# Side-chain preferences of a minibinder against a KSB1 haem-binding domain protein

The target is a cytochrome c-552/DMSO reductase-like haem-binding domain-containing protein from a candidate division KSB1 bacterium. Its site consists mostly of loops beside short stretches of strand, and mixes aromatic, polar and charged residues.

The target sequence, possibly a single domain of the protein, is: MQKKWRLLIPGAVLLLFALGCGSGELPTAVEQPQQLYAPFLKSAQDIPVLDGRADDKAWQSAPVYRVFLDNKNGGLGLPAQGILVNLQAVWWKVIVDTTHVDSTRIDTTFASYIGIHASWPDPDKSLAHEPWSFNPADATWSQGTQGSDWLLLVWTSFADDTDLWYWDAATTNPMGYFQDMVLEGYDTGNDIEPLFVRVDGLNFFNDTPTAQNTWDPNHDNNNTPSSSDDRPKFAWKNDPSTTPPGLPPVYSSADENRQFLLESEAVSLATSAYANPTSAVTVPSVLLQEPSGGSADIRCYGRHENGKWTLEFARIAKASDNSDVVFNPSTRFFSQSFSMALGNNTAGAFDGDLAKITVNNIVYLTFEFRR

The starting binder has 65 residues: MKLTDNDTIFVQVLEEGDIIKLKILLNGKHYSITFDKNDVDKDLEVSEGLSKEDAKELIKEIFLD

This is the structural model for those sequences.
């Protein structure tokens, strides 16, 4: 049985959903809450391709949910009047096993997947994360203060821990994933429903203890307390396939593939072409590697075009790590809820900016029922 | 409790071994139900404002095959 939309809005009429309620609460009147509704995709050809171009057929059938994020507390780099985020969701099943029970019966095992599209206006993409600049006049390196664009989802949990999905244009998008994190030791007894309590003094970490970090700071403090002799630890090695051969890559603010350093491309600064520069050069502060295991469960691609970020991401409904949020779209009336935060050219959520997350804008993700 | 077409219900499910915990938002009100999937009557726990009789009907509505 499909759940009917309670909002009958013809055409392009703007939906103004003013949320004055606290987190976890819905209006008590007869009015139904707006939902991020995920239709079921019946055909494998309709499964979204995660390429950051929300023009796939799957998204054409999915209702759009719009979330308003204000910037009243500041510090997130958002417009003073706030920002509107468009969300769509879908879900599908894939066959993972077929077993003959007897000569007349076949048991088929499915895995469910959830796909989400998110888009928002952003006139300038922010792919840099504090890049290193060499000043030839005094032969010193200094690190920039540029932040990146980022998106955080904070899921409702029954458990003591809260599941977080973090996308960052500089640290996660180049490797095609969301960082799956946990707020360990979170106490739900504070101001509001467990999902939206301000968090003080908690540490974030990767959700799977066996997963390696997918990014590291490219930073050498030179074993001194002063930052005046800090420098990048690594730089690009020479690429024998260049024309002419043996040139290193060059940092470019216009080239998204030149704002990070892959581990496979890295050599120590001292043995690189950047060891003794005679001119101004820039070296990335972000060292990346391909995510693996549980840290690879949320595949994503974000694309910035025409003054807009567009993210397409997907995860298996029941991930391999038992601390992850679980989706059960084959249960009648199943839903999950989350809130979100967005950063524009600012320090990421890791710098304690989570203390600025407001407790409003709860999104209820619901599903077209299929057994 | 019998659900009608005018009801709006959201269900979150947590399964820990044989124990199922439901967090339910029904018509703007929050309820919780905890039960053993092998014997719903054993150790059935329900939140304030929901009878055990109504909770068993909701479980049937949610998990009806």
């Amino acid at each position: 049985m499909q759940k009917k939309w309670r909002l009958l809005i013809p055409g392009a009429v703007l939906l103004l959903f003013a949320l004055g309620c606290g987190s976890g609460e819905l209006p008590t009147a007869v009015e139904q809450p707006q939902q991020l509704y995920a239709p079921f995709l019946k055909s494998a050809q309709d499964i979204p391709v995660l390429d950051g171009r929300a023009d796939d057929k799957a998204w054409q059938s999915a209702p759009v949910y719009r979330v308003f994020l204000d910037n009243k507390n500041g510090g997130l780099g958002l417009p003073a009047q706030g920002i509107l985020v468009n969300l769509q969701a879908v879900w599908w099943k894939v066959i993972v096993d077929t077993t003959h029970v007897d000569s007349t019966r076949i048991d088929t095992t499915f895995a469910s997947y959830i796909g989400i599209h998110a888009s928002w206006p952003d006139p300038d993409k922010s792919l840099a994360h504090e890049p290193w600049s060499f000043n030839p006049a005094d032969a010193t390196w200094s690190q920039g203060t540029q932040g990146s664009d980022w998106l955080l989802l904070v899921w409702t949990s029954f458990a003591d821990d809260t599941d977080l999905w973090y996308w960052d244009a500089a640290t996660t998008n180049p490797m095609g994933y969301f960082q799956d994190m946990v707020l360990e030791g979170y106490d739900t007894g504070n101001d509001i429903e467990p999902l939206f309590v301000r968090v003080d003094g908690l540490n974030f970490f990767n959700d799977t203890p066996t997963a390696q970090n997918t990014w590291d700071p490219n930073h050498d403090n030179n074993n001194t307390p002063s930052s005046s002799d800090d420098r990048p630890k690594f730089a690009w090695k020479n690429d024998p396939s260049t024309t002419p051969p043996g040139l290193p890559p060059v940092y470019s603010s216009a080239d998204e593939n030149r704002q990070f350093l892959l581990e496979s491309e890295a050599v120590s600064l001292a043995t690189s072409a950047y060891a003794n520069p005679t001119s101004a050069v820039t070296v990335p502060s972000v060292l990346l590697q391909e995510p693996s295991g549980g840290s690879a469960d949320i595949r994503c691609y974000g694309r910035h075009e025409n003054g807009k970020w567009t993210l397409e991401f997907a995860r298996i409904a029941k991930a391999s790590d038992n601390s992850d949020v679980v989706f059960n779209p084959s249960t009648r009336f199943f839903s999950q809820s989350f809130s979100m935060a967005l950063g524009n050219n600012t320090a990421g959520a890791f710098d304690g900016d989570l203390a600025k997350i407001t407790v409003n804008n709860i999104v209820y993700l619901t599903f077209e029922f299929r057994r | 409790m019998k659900l009608t077409d005018n009801d709006t219900i959201f269900v979150q499910v947590l399964e820990e071994g044989d124990i199922i915990k439901l967090k339910i938002l029904l018509n703007g009100k929050h309820y919780s139900i905890t039960f053993d999937k092998n014997d719903v009557d054993k150790d059935l726990e329900v939140s304030e404002g929901l009878s055990k009789e109504d909770a068993k009907e909701l479980i049937k509505e949610i998990f009806l095959d």

All structures and binding outcomes described here are computed rather than measured.

The binder's first strand pairs, through the backbone of V11, with target F333 and S335. Binder L3, I9 and I62 gather around target F333, while binder Q12, L14 and K23 lie against target F158. Each variant is built on, and compared with, the best design so far, called the template.

## The pairing strand

The first variant combines V11M and L14K. Binder V11 rests on target F333, and binder L14 on target F158. The predicted effect of the pair is to improve binding. In a shifted pose, M11 keeps the strand pairing, reaches target F334 and adds a hydrogen bond to S335, while K14 still lies on F158. The longer methionine may fill the aromatic patch better, and lysine may suit the nearby target D160 and D161, but their contributions cannot be separated. Both are carried forward.

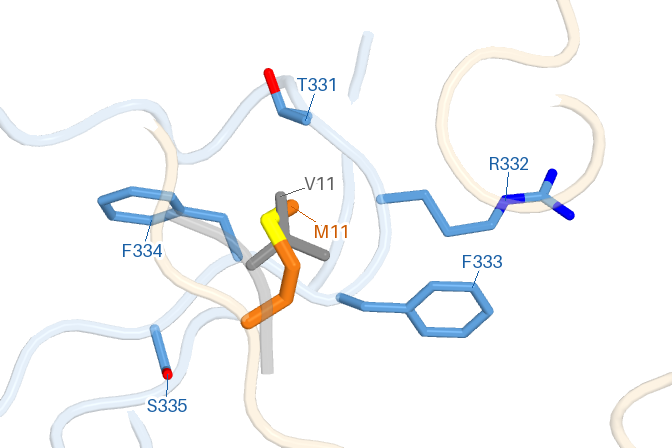
Binder V11M beside target F333, F334 and S335, with the old side chain in gray, the new one in orange and target residues in blue. These views use one predicted model apiece and draw its polar contacts as dashes; only those that persist from model to model count as bonds in the text.

Binder F10 touches target Q35, S335, Y364 and T366. If F10I is made, the binder is expected to bind better. The pose moves, and I10 retains only Q35 and Y364. Binder Q12 switches its hydrogen bond from target Q336 to S157, and binder L25 leaves Y364. A compact, branched side chain plausibly lets the strand settle more comfortably than a ring does. I10 enters the template.

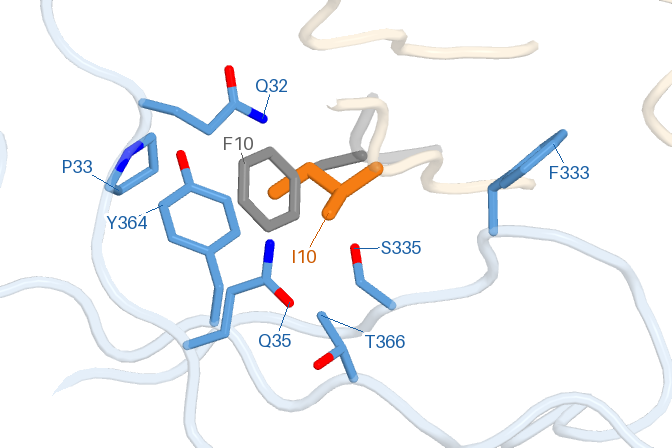
Binder F10I among target Q35, S335, Y364 and T366.

I10H puts a polar ring in place of the isoleucine lying against target Q35 and Y364. In the model, this strongly disfavors complex formation. H10 hydrogen-bonds to target S335 and still meets Y364, but the binder moves, costing its M11 the F334 contact and its Q12 the S157 bond. With either histidine or phenylalanine here, Q12 bonds to Q336 instead, suggesting that rings impose a less favorable seating. The template keeps I10.

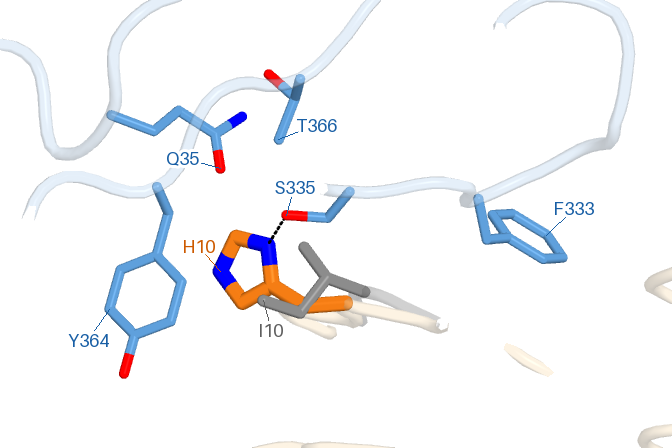
Binder I10H near target Q35, S335 and Y364, with the previous binder superimposed on the new pose.

## The neighboring strands and the helix

K21R and L25S alter the binder's second strand, where K21 grazes target F158 and L25 rests on target P33. The resulting complex is predicted to be far looser than the template's. No reliable binding arrangement emerges, so new contacts cannot be assigned. Losing leucine's nonpolar surface seems the likelier cause, since K21R conserves charge, but neither is tested alone. Both are dropped.

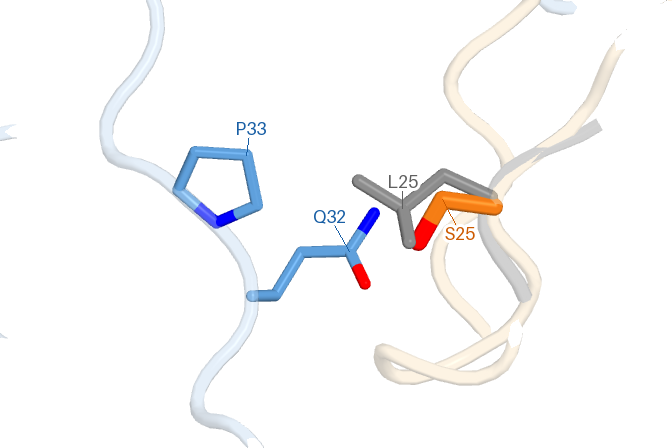
Binder L25S near target Q32 and P33, with the variant superimposed on the template's pose.

Binder K23 lies across target F158 and hydrogen-bonds to the S157 backbone, while binder E61 holds target R332 through a salt bridge and a backbone hydrogen bond. The variant carrying K23H and E61Y is computed to bind far worse. Its placement on the target is uncertain. Histidine lacks lysine's reach and tyrosine lacks glutamate's charge, so either could remove an anchor. The template is unchanged.

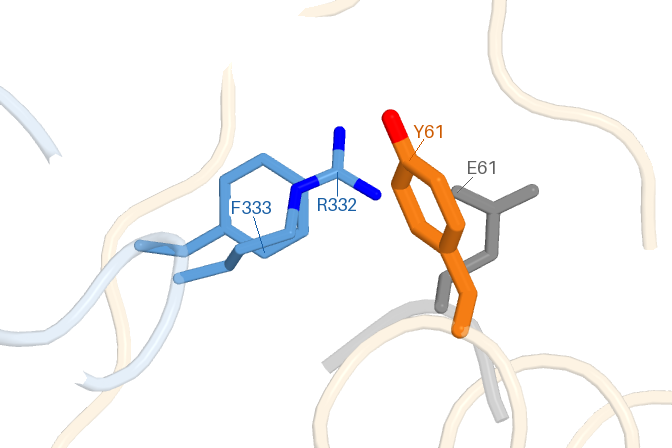
Binder E61Y beside target R332 and F333, with the variant overlaid on the template's pose.

H30M and I62E replace binder H30, which has no stable target contact, and binder I62, which leans on target F333. Their predicted effect is to reduce binding sharply. The model finds no dependable pose. Putting a carboxylate into the nonpolar cluster around F333 is a plausible cause, although H30M may contribute. Neither is retained.

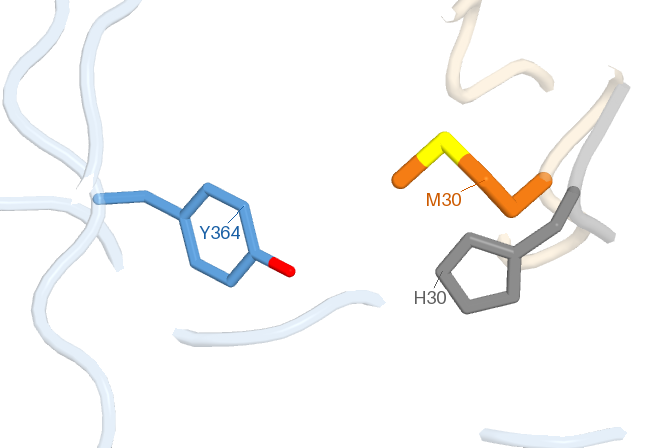
Binder H30M near target Y364, with the variant placed in the template's pose.

K23N and E61K return to the binder residues that engage target S157 and F158, and target R332, respectively. If both are made, the binder is expected to bind far worse. Again the complex is poorly defined. Asparagine may be too short to stand in for K23, and lysine at position 61 sets a positive charge against R332. The template retains K23 and E61.

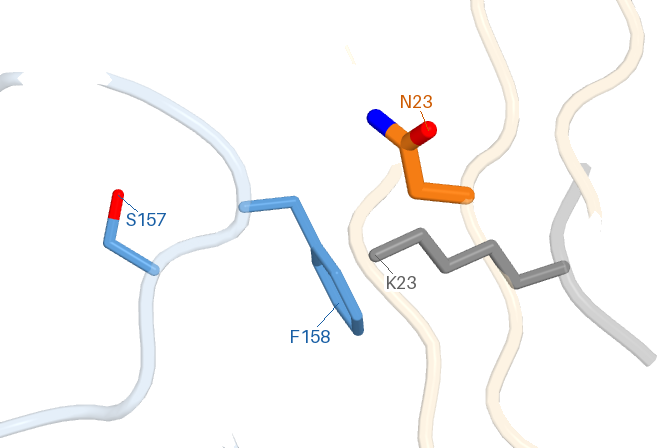
Binder K23N with target S157 and F158.

## The acidic loop

Binder E16 sits near the like charges of target D160 and D161, and E16Y exchanges it for a neutral aromatic residue. The replacement is predicted to disfavor complex formation strongly. The variant cannot be placed with confidence, and the contacts do not explain why, since removing a repulsion would ordinarily help. E16 stays.

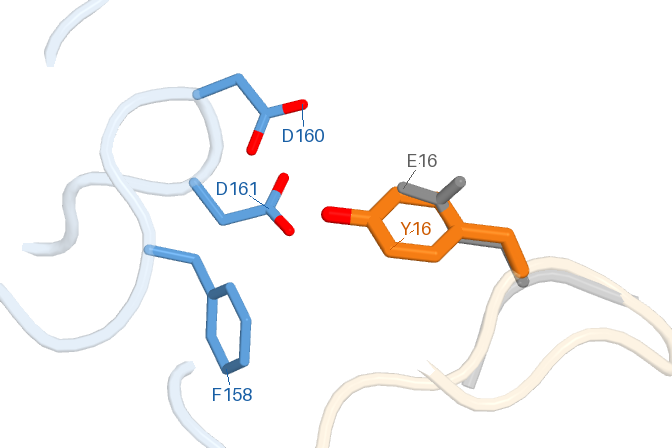
Binder E16Y near target F158, D160 and D161, with the variant overlaid on the template's pose.

In the template, binder K14 lies on target F158 and forms salt bridges with D160 and D161, while binder E61 pairs with target R332. The complex bearing K14A and E61R is modelled as looser. A14 still touches F158 but cannot pair with the aspartates, and R61 only brushes R332 and F333. Binder D65 takes up a salt bridge with R332, yet binder L3 leaves F333 and the hydrogen bonds to target S157 disappear. The lost charge pairs probably contribute, and the variant is set aside. A defined pose survives here without E61, which hints that replacing K23 mattered in the earlier pairs.

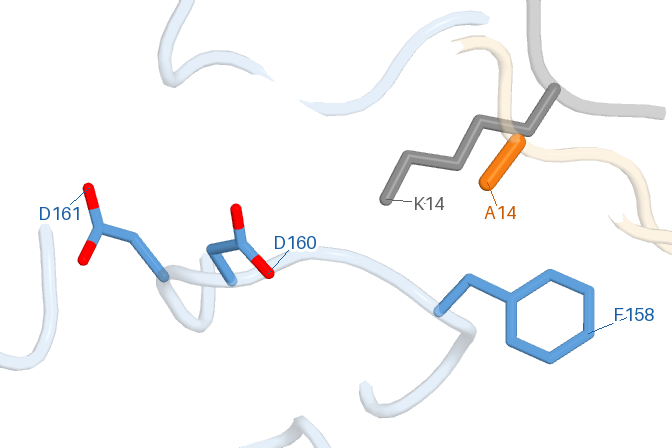
Binder K14A beside target F158, D160 and D161.

## The rim and the aromatic patch

L25M replaces the binder leucine resting on target P33, and D65E lengthens the binder's terminal residue, which grazes target R371. This variant is predicted to bind far worse. The pose changes, leaving M25 in slight contact with target I192 and E65 without a stable partner. Both variants that replace L25 fare badly, consistent with a preference for leucine's shape, though each carries another change. Neither replacement is kept.

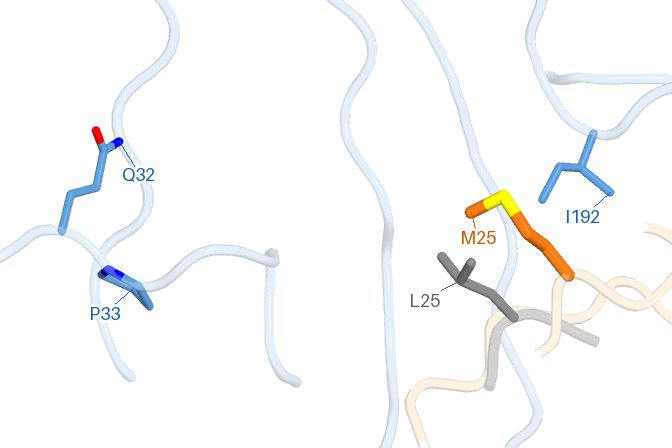
Binder L25M with target Q32, P33 and I192.

L3P and G28A fall in binder loops, where L3 touches target F333 and G28 makes no lasting contact. Their computed effect is a large reduction in binding. No trustworthy pose results. Proline could disturb the cluster around F333, or alanine could strain a turn that relies on glycine's flexibility. The template stands.

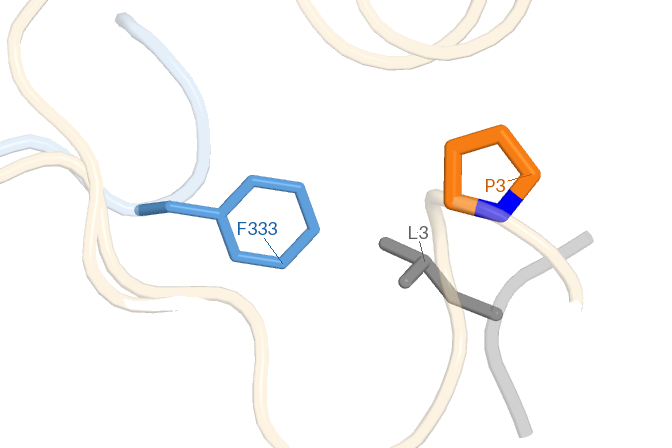
Binder L3P beside target F333, with the variant superimposed on the template's pose.

Binder M11 covers target F333 and F334 while its backbone pairs with F333 and S335. If M11G is made, the binder is expected to bind far worse. G11 keeps only the S335 pairing. As the binder shifts, its I62 gains a backbone bond to target R332, but its Q12 loses S157 and its K14 loses D160. This single replacement suggests that nonpolar bulk at position 11, perhaps helped by a less flexible backbone, positions the whole strand. M11 remains.

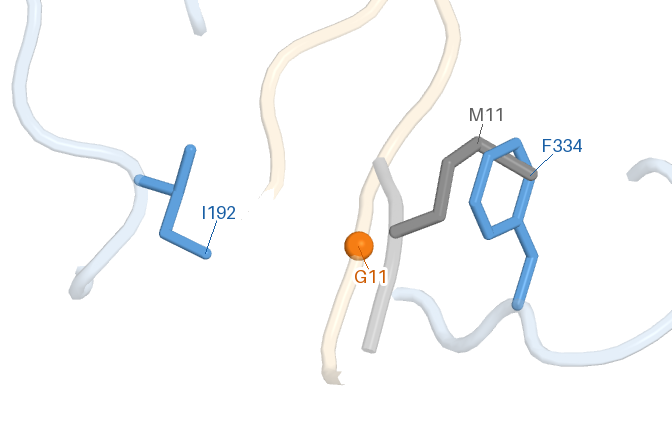
Binder M11G near target I192 and F334, with the previous binder superimposed on the new pose.

## The outer loops and the third strand

T8E and D65T change binder T8, which lies against target Q32, and binder D65, in marginal contact with target R371. Together they are predicted to favor complex formation. E8 stays against Q32 and adds a backbone hydrogen bond to it, while T65 gains one to R371. Because these bonds involve backbone, the benefit may reflect local geometry more than charge, and neither replacement can take sole credit. Both join the template.

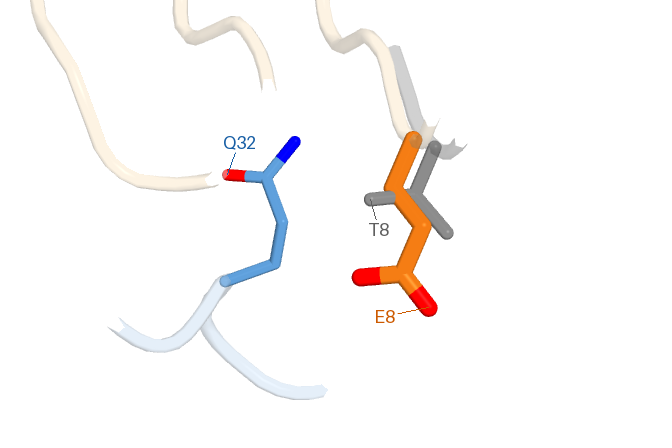
Binder T8E beside target Q32.

Binder H30 now skims target Y364, whereas binder L64 has no persistent target contact. With H30W and L64E, the complex is predicted to be tighter than the template's. The pose adjusts and W30 settles against Y364, while E64 remains without a steady partner. The broad indole ring offers the more visible explanation, although a polar residue at position 64 may help indirectly. Both are adopted.

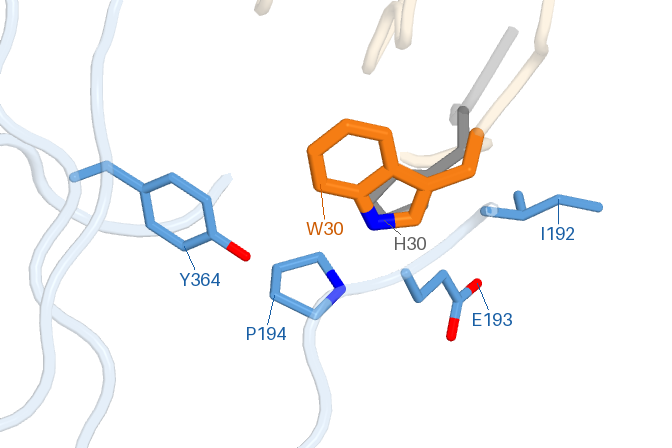
Binder H30W with target I192, E193, P194 and Y364.

## The interface as a whole

This last variant is the best design overall, carrying T8E, F10I, V11M, L14K, H30W, L64E and D65T. It is predicted to bind far better than the starting binder, through a confidently modelled interface.

Its sequence is: MKLTDNDEIIMQVKEEGDIIKLKILLNGKWYSITFDKNDVDKDLEVSEGLSKEDAKELIKEIFET

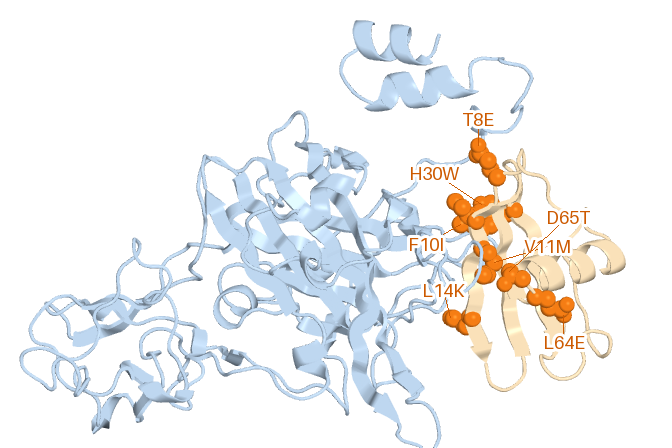
The final complex, with the target in pale blue, the binder in pale orange and side chains that differ from the start as orange spheres.

The predictions favor a binder strand paired with target F333 and S335, carrying a compact aliphatic residue at position 10 and a long nonpolar one at 11. Binder L3 and I62 complete the cover of F333. Around this center, they favor binder lysines at 14, facing target D160 and D161, and at 23, facing S157 and F158, with glutamate at 61 opposite target R332. At the rim, the preferred binder has L25 on target P33, W30 on target Y364, and E8 and T65 hydrogen-bonded to target Q32 and R371.

The clearest things to avoid in the binder, each tested alone, are rings at position 10, glycine at 11 and tyrosine at 16. Paired replacements argue more tentatively against placing charge at 62 or proline at 3, shortening the lysines at 14 and 23, replacing L25, or removing the negative charge at 61.